# Editing a minibinder against a Bacteroidota S41 peptidase

The binder covers a surface of Peptidase S41 from Bacteroidota made mostly of β-strands and their neighbouring loops. An exposed strand edge runs beside a hydrophobic patch, with acidic and basic side chains around it.

Target sequence: MKKFFFFIMLFPVFLSAQTNNLSKADKIYGLSKFWQEVNYNFVYLNKVDRPKWDSTYKALLATIPDTKNDFEYYKELQKFCALLKDGHTNVFMPATKDFELMNTMFGDYRFFIENIEGKAVIVRVNLSKKDEIPLGSEIIEVNGKLTDKYIAEDVAPYISSSTDYVLNDLSRSKLLQGRDGEGTAYCCNRGKEAANLLIKSKMHPAASRWNCWLQ

Starting binder, 71 residues: MLEIVKVSKEEFRAMIEAYRDERPEDEDFDVAPYVEDADGNGYLFLGFDGDEAVLLRLPPSNVEKYRRRRR

Co-folded model of the target and the binder:
């Protein structure tokens, strides 16, 4: 029996979702190239807050090389891209054969979330979980933050959109996407019920189809 | 505030038949199907509570979004 082999390999998290191939120089180059492509080619640049665009770029030069892995690097680029407020200008993560997005948000629950009256409402759930989470439940907290605060701080800044309507919809449909690791969500059952359903599950890491500096 | 409406099973069956909304073909999910009443109000069906169907009434913007999905 091979004694060392396979229990070191027990890290099945073999980090299949955590690619770390980019050097610090690669990250700086990618940021600078994206910034230049926008400055030369973005048709609506005159509608952008240019001092903020430029100061954010300069700040990112100092911090983006120290992102923990390629996923966090692309998230920072997506946040920078979102300052353009254009739904047709996006940064996508590299495409892989193993798209994690298809396995849905939040592990085995596989929630689909609709924006209804500004609330994050569960309208579809994995059939195996139907008795745990009633349809129509509202997600009221994520990772210890009220949902609206979590959206404003952790979701909306990464979404490229030209309208508040679309941003609000995407912020709720994507509420539980883009996190690698265990997350918590608290749900309120169909309105103002005081009972909260604590749900702990693996947040599904966001993956993109390909690396794109401009769409 | 989310608006919850309850109707009889018979009334709900009539809404499904008139609207002809199909349940999702993906049997891996429990889904809140979209239905309409005779006045054109749109709802998501959340399940039964005894003999009553529990419906979530949708704002007009959500109704339009569901109608577009059926096209």
């Amino acid at each position: 029996m091979k004694k060392f082999f396979f229990f070191i390999m027990l890290f099945p998290v073999f980090l299949s979702a955590q690619t770390n191939n980019l050097s610090k120089a690669d990250k700086i180059y990618g940021l600078s190239k994206f910034w230049q492509e926008v400055n030369y080619n973005f048709v609506y640049l005159n509608k952008v807050d240019r001092p903020k665009w430029d100061s954010t770029y300069k700040a990112l030069l100092a911090t983006i090389p120290d992102t923990k892995n390629d996923f966090e690097y692309y998230k920072e680029l997506q946040k920078f891209c979102a300052l353009l407020k254009d739904g047709h200008t996006n940064v996508f993560m590299p495409a892989t054969k193993d798209f994690e997005l298809m396995n849905t948000m939040f592990g085995d629950y596989r929630f689909f979330i609709e924006n209804i009256e500004g609330k994050a409402v569960i309208v579809r759930v994995n059939l195996s979980k139907k008795d745990e989470i009633p349809l129509g439940s509202e997600i009221i907290e994520v990772n210890g933050k009220l949902t609206d605060k979590y959206i404003a701080e952790d979701v909306a800044p990464y979404i490229s959109s030209s309208t508040d309507y679309v941003l609000n919809d995407l912020s709720r449909s994507k509420l539980l996407q883009g996190r690698d690791g265990e997350g918590t969500a608290y749900c309120c059952n169909r309105g103002k019920e005081a009972a909260n359903l604590l749900i702990k599950s693996k947040m599904h890491p966001a993956a993109s189809r390909w690396n794109c500096w401009l769409q | 505030m989310l608006e919850i409406v309850k109707v009889s099973k018979e009334e709900f069956r009539a809404m499904i038949e008139a609207y002809r909304d199909e349940r999702p073909e993906d049997e891996d999910f429990d889904v809140a199907p979209y239905v309409e009443d005779a006045d054109g109000n749109g709802y998501l069906f959340l399940g039964f509570d005894g003999d009553e169907a529990v419906l979530l009434r949708l704002p007009p913007s959500n109704v339009e979004k569901y109608r577009r999905r059926r096209r």

The structures and all effects on binding come from prediction, so they are plausible estimates rather than measurements. Each step makes replacements in the baseline, the best binder so far, and is judged against it.

## Step 1: L44→I/R69→L

Binder L44, on a strand, rests against target V123, while helical R69 forms a salt bridge with target E114. The variant is expected to be a weaker binder and is set aside. I44 only grazes V123, and L69 finds no steady partner. Either loss could be responsible.

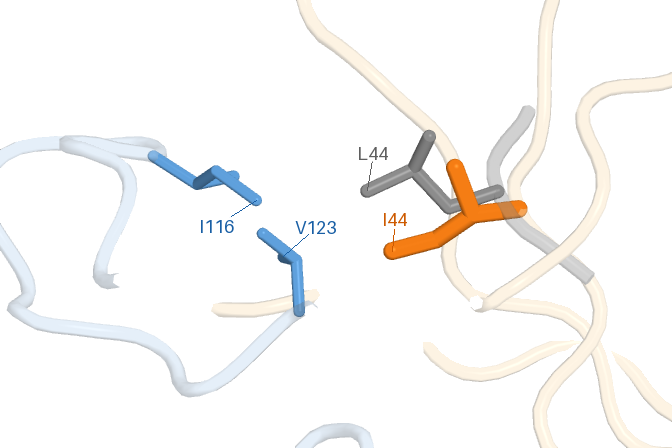
L44→I near target I116 and V123, with the old side chain gray, the new one orange and target residues blue. Throughout, dashed lines are the polar contacts of just the one model drawn; the text goes by what most predictions agree on, which may be fewer bonds.

## Step 2: F29→L

The ring of binder F29 lies against target R110, R124, V125 and N126. With leucine, predicted binding is about the same, and the baseline stays. L29 keeps only R110, while binder D30 picks up target L127. The ring's wider reach apparently adds little here.

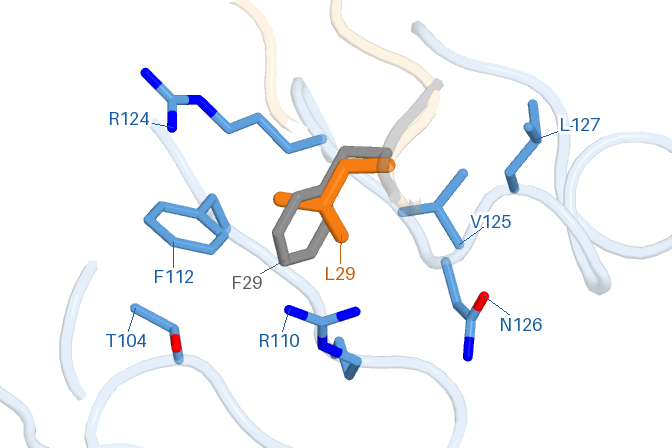
F29→L with target R110, R124, V125 and N126.

## Step 3: L56→V/K65→H

Binder L56 brushes target I116 and V121, and K65 forms salt bridges with target E114 and D169. A much weaker binder is expected, so neither replacement is kept. V56 meets I116, but H65 hardly reaches E114, and binder R69 loses its bridge too. Short, mostly neutral histidine probably suits this acidic patch poorly, though V56 may contribute.

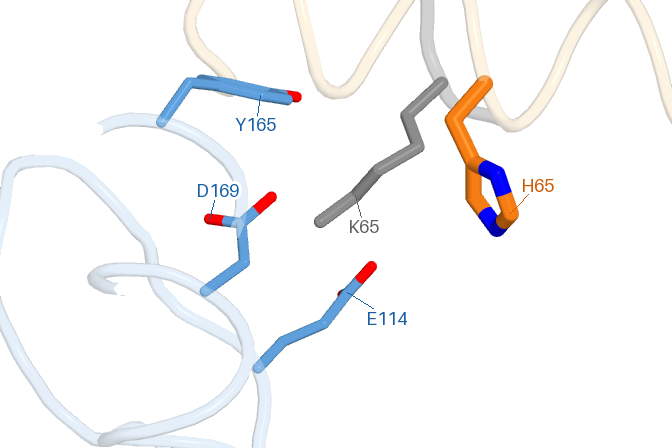
K65→H with target E114, Y165 and D169.

## Step 4: E27→P/D28→E

In a binder loop, E27 skims target L127, and D28 makes a backbone hydrogen bond with it. This pair is expected to give a stronger binder and becomes the baseline. E28 keeps that bond and adds a salt bridge to target R110, while P27 still skims L127. Elsewhere, binder I4 meets target R190, and binder Y66 meets target E114. Glutamate's extra reach may help, as may stiffening of the loop by proline.

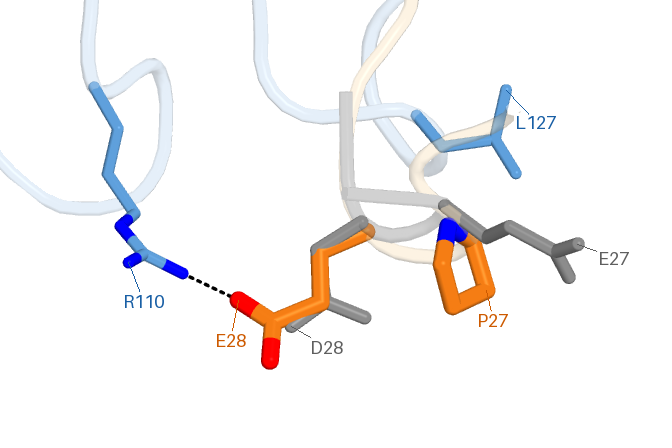
E27→P/D28→E with target R110 and L127.

## Step 5: L58→Y

Binder L58 sits in a loop against target I116. Tyrosine is expected to make a far weaker binder and is dropped. The variant has no reliable predicted placement, so its contacts cannot be read. A bulky ring with a polar tip may not fit this hydrophobic spot.

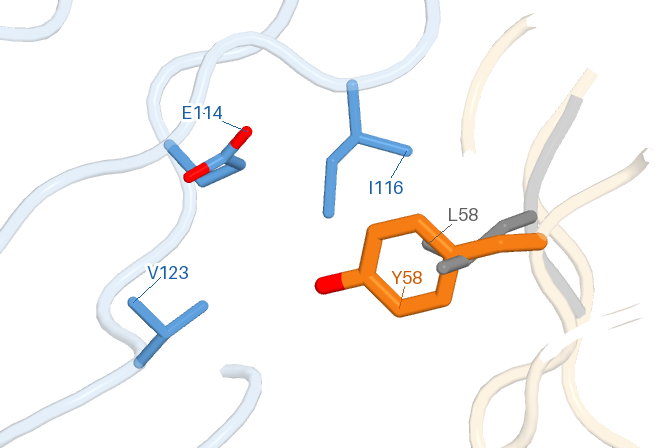
L58→Y laid onto the baseline's pose, with target E114, I116 and V123.

## Step 6: L2→V

Near the binder's N-terminus, L2 contacts target I116, K119 and V121. The expectation for valine is a weaker binder, so leucine stays. V2 retains I116 and K119 but misses V121, and is probably too short to cover the patch.

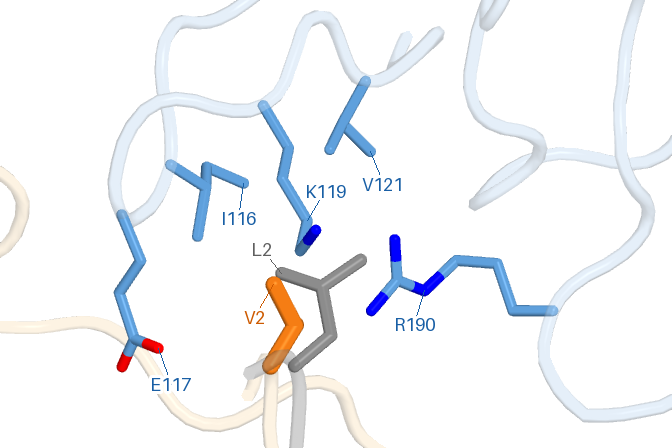
L2→V with target I116, K119 and V121.

## Step 7: E28→D/D30→Y

Binder E28 bridges to target R110. D30, on a binder strand, hydrogen-bonds backbone to backbone with target V125 and leans on target K130 and L135. Together the replacements are expected to yield a weaker binder, and the baseline holds. Y30 adds packing on V125 and target L127, but D28 loses R110, and binder K65 loses its bridge to target E114. The lost charge pairs may outweigh the added packing.

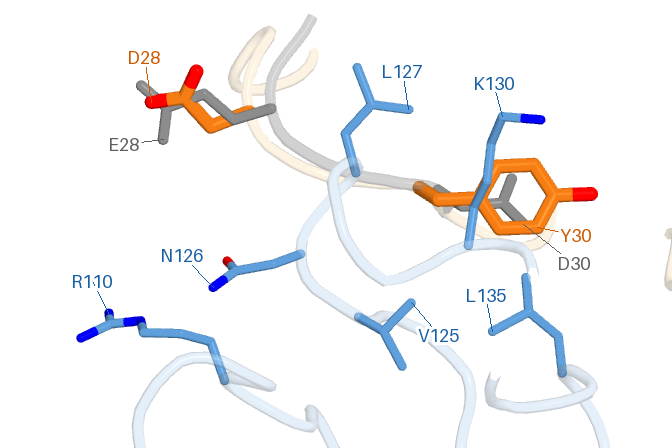
E28→D/D30→Y with target R110, V125, L127, K130 and L135.

## Step 8: E28→D/Y66→I

Binder E28 pairs with target R110, and helical Y66 lies against target E114. This variant is expected to be a much weaker binder and is discarded. D28 again lacks the salt bridge, and I66 has no lasting target contact. The drop exceeds that of step 7, which also carried D28, so suspicion falls on losing the tyrosine.

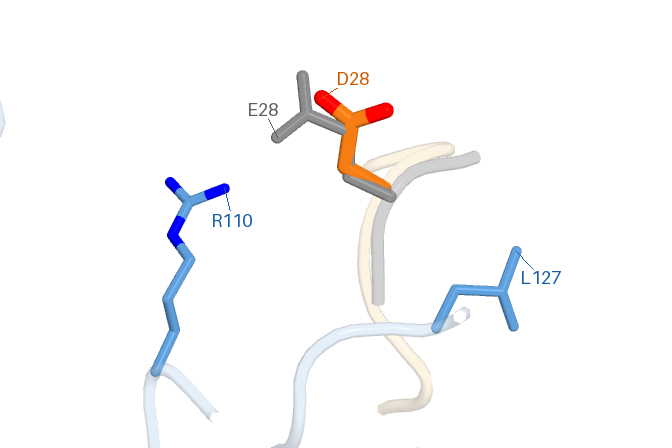
E28→D with target R110 and L127.

## Step 9: D30→P/S61→K

Binder D30 shares a backbone hydrogen bond with target V125, and S61 just reaches target Y165. The result is expected to be a far weaker binder, leaving the baseline unchanged. K61 settles against Y165, but P30 loses the V125 bond and touches only target L127. Binder E28 also loses its salt bridge. Proline has no backbone NH to donate and probably disrupts strand pairing, although it is not tested alone.

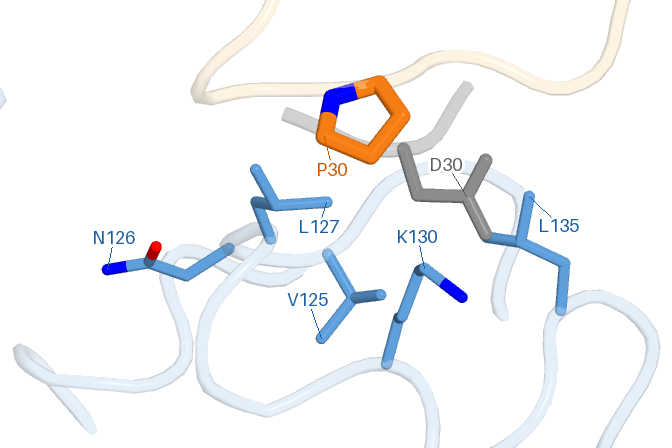
D30→P with target V125, L127, K130 and L135.

## Step 10: F29→L/A32→I

Binder F29 contacts target R110, R124 and N126. A32 bonds to the backbone of target V123 and nestles against it and target L135. A much weaker binder is expected, and both replacements are dropped. L29 keeps only R110. I32 retains alanine's contacts, but binder L2, L44 and L46 lose hydrophobic ones, and binder R69 approaches the like-charged target R124. Since F29→L was neutral on the starting design, crowding by isoleucine is the likelier cause.

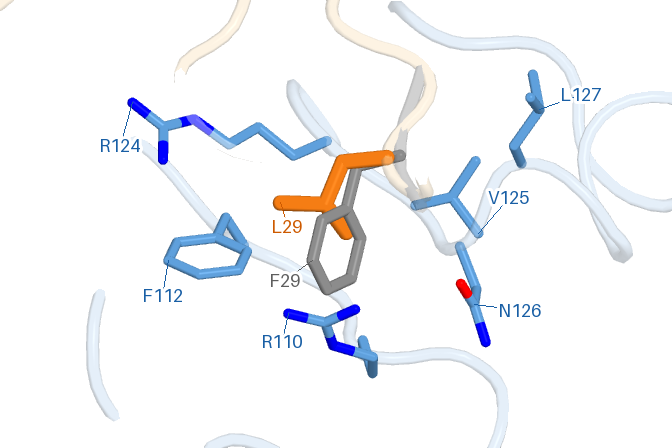
F29→L with target R110, R124, V125 and N126.

## Step 11: Y66→R

Binder Y66 rests on target E114. With arginine, the design is expected to be a far weaker binder, so tyrosine remains. R66 forms a salt bridge with E114, but binder K65 loses its own. Arginine may merely compete with nearby positive charges while giving up the ring's packing.

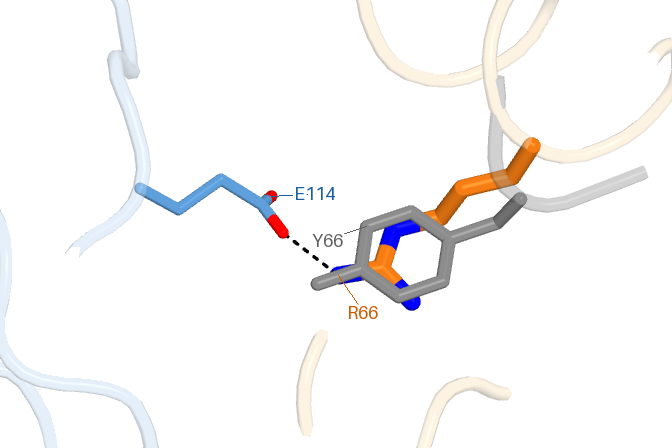
Y66→R with target E114.

## Step 12: M1→N/L44→M

Binder M1 lightly touches target E117 and K119, and L44 contacts target V123. The pair is expected to produce a much weaker binder and is not kept. N1 and M44 touch the same partners as before, so the contacts do not explain the drop.

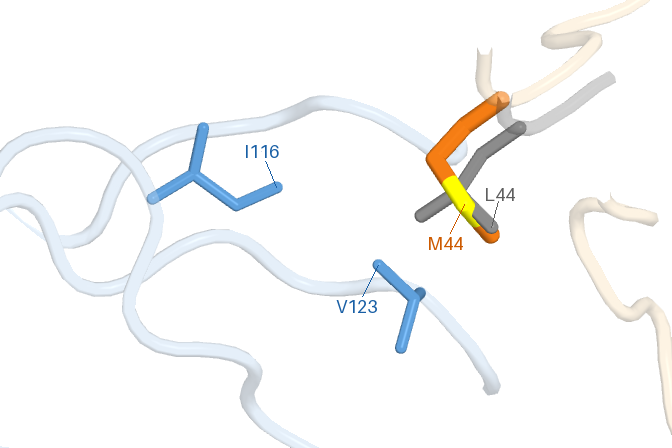
L44→M with target I116 and V123.

## Step 13: L44→M

Here binder L44, beside target V123, is replaced alone. Again a far weaker binder is expected, and leucine stays. M44 still meets V123, while binder Y66 loses target E114. Methionine alone is thus enough for a large predicted loss, perhaps because leucine's shape better supports the surrounding packing.

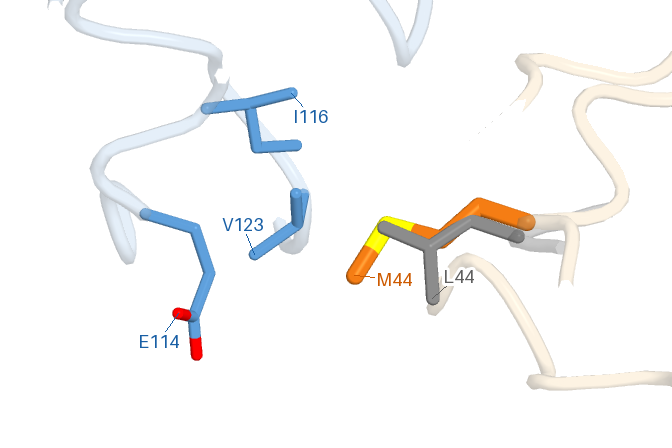
L44→M with target E114, I116 and V123.

## Step 14: D30→Y

Binder D30 pairs with the backbone of target V125 and touches target K130 and L135. Tyrosine alone is expected to make a weaker binder and is set aside. Y30 preserves these contacts and adds packing on V125 and target L127, while binder F29 loses target N126. Aspartate's charge may suit K130 better, which could also account for step 7.

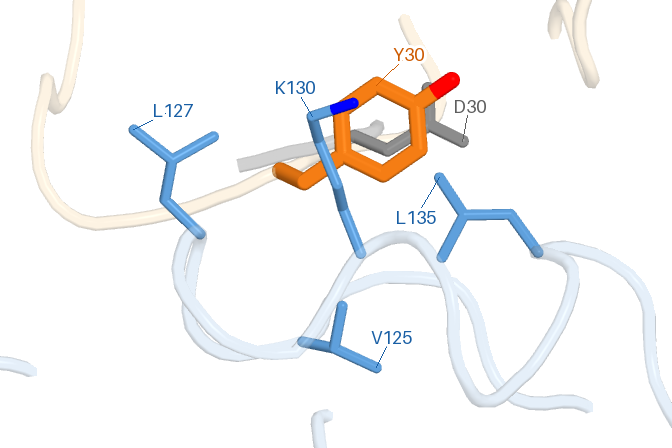
D30→Y with target V125, L127, K130 and L135.

## Step 15: L2→W/Y66→H

Binder L2 covers target I116, K119 and V121, and Y66 contacts target E114. The baseline stands, as this variant is expected to be a weaker binder. W2 extends to target E138 and R190 and hydrogen-bonds to the backbone of target G136, while H66 hydrogen-bonds to E114. However, the binder shifts, and its E28 loses both target R110 and L127. The local gains seem to cost contacts elsewhere.

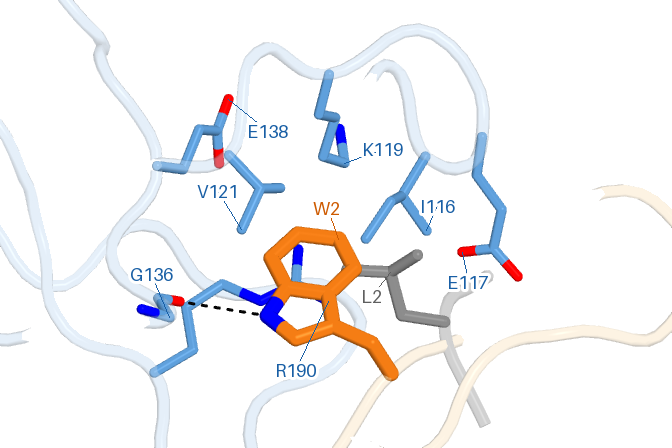
L2→W with target I116, K119, V121, G136, E138 and R190.

## Step 16: L46→E/P59→R

Binder L46, on a strand, lies against target L135 and G136, and loop residue P59 against target I116 and E117. A far weaker binder is expected, and neither replacement survives. No dependable binding position emerges. Placing charges against largely nonpolar surface is a plausible cause, but the replacements cannot be separated.

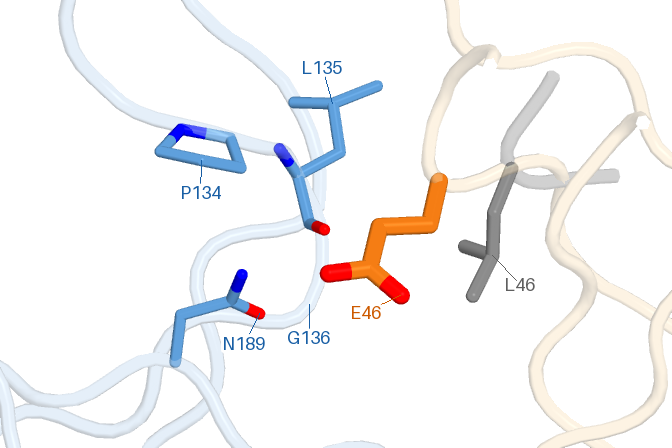
L46→E with target P134, L135, G136 and N189.

## Step 17: I4→F

Binder I4, on the first strand, touches target R190. With phenylalanine it is expected to be a stronger binder, and F4 joins the baseline. The partner is still R190. A flat aromatic ring probably fits better against arginine, possibly through a cation–π interaction.

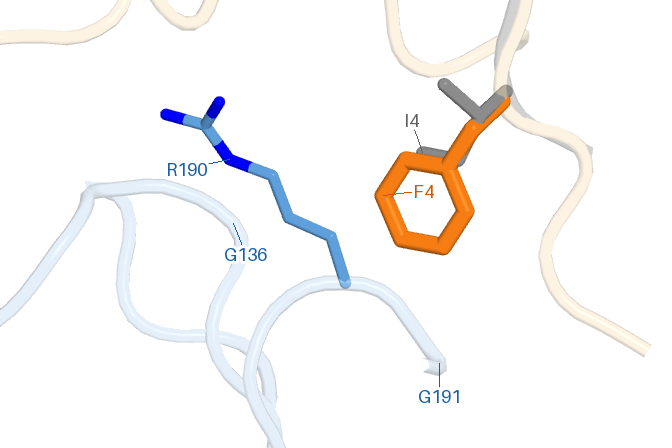
I4→F with target G136, R190 and G191.

## Step 18: F12→Y/P33→I

Neither binder F12, in the first helix, nor P33, on a strand, has steady target contact. The variant is expected to be a stronger binder, and both replacements are kept. Y12 and I33 also lack steady contact, and binder L44 loses target V123, so the contacts offer no explanation. Isoleucine may suit a strand better than proline, steadying the fold.

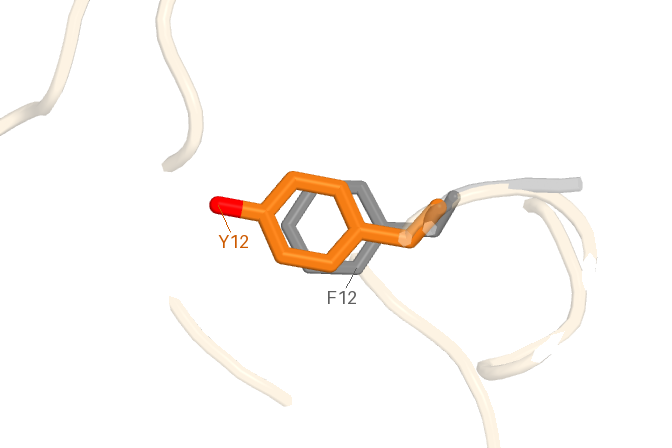
F12→Y, with no target residue close enough to be drawn.

## The resulting design

The best design carries I4→F/F12→Y/E27→P/D28→E/P33→I. It has a confidently predicted interface and is expected to be a much stronger binder than the start.

Final sequence: MLEFVKVSKEEYRAMIEAYRDERPEDPEFDVAIYVEDADGNGYLFLGFDGDEAVLLRLPPSNVEKYRRRRR

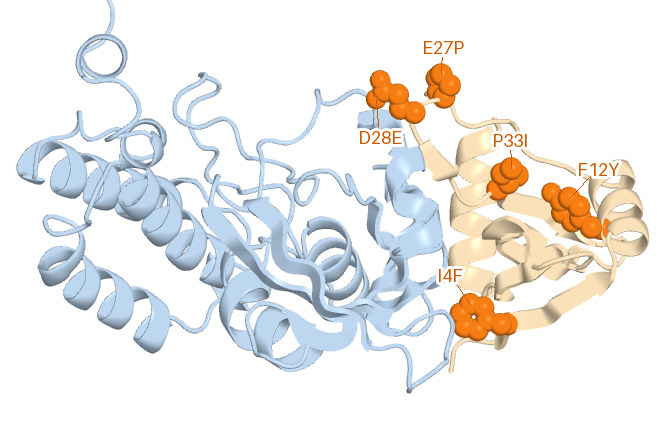
The whole complex, with the target pale blue, the binder pale orange and side chains that differ from the start as orange spheres.

## What this target wants from a binder

The predictions favor backbone pairing of binder E28, D30 and A32 with target L127, V125 and V123. Along this edge they prefer glutamate at binder position 28 to reach target R110, aspartate at 30 near target K130 and, less certainly, a small residue at 32. Position 29 appears to accept phenylalanine or leucine.

For packing, they favor binder L2 and L58 against target I116, L46 against target L135, and an aromatic F4 against target R190. Leucine is also preferred at binder position 44, despite its lack of steady contact in the final design. At the acidic target E114 and D169, the favored arrangement is binder K65 and R69 flanking Y66.

The predictions disfavor valine at binder position 2, tyrosine at 30 or 58, methionine at 44 and arginine at 66. Proline at 30 and charges at 46 or 59 also look risky, though they appear only in paired replacements. Added contacts alone do not ensure stronger predicted binding, especially when they displace existing ones.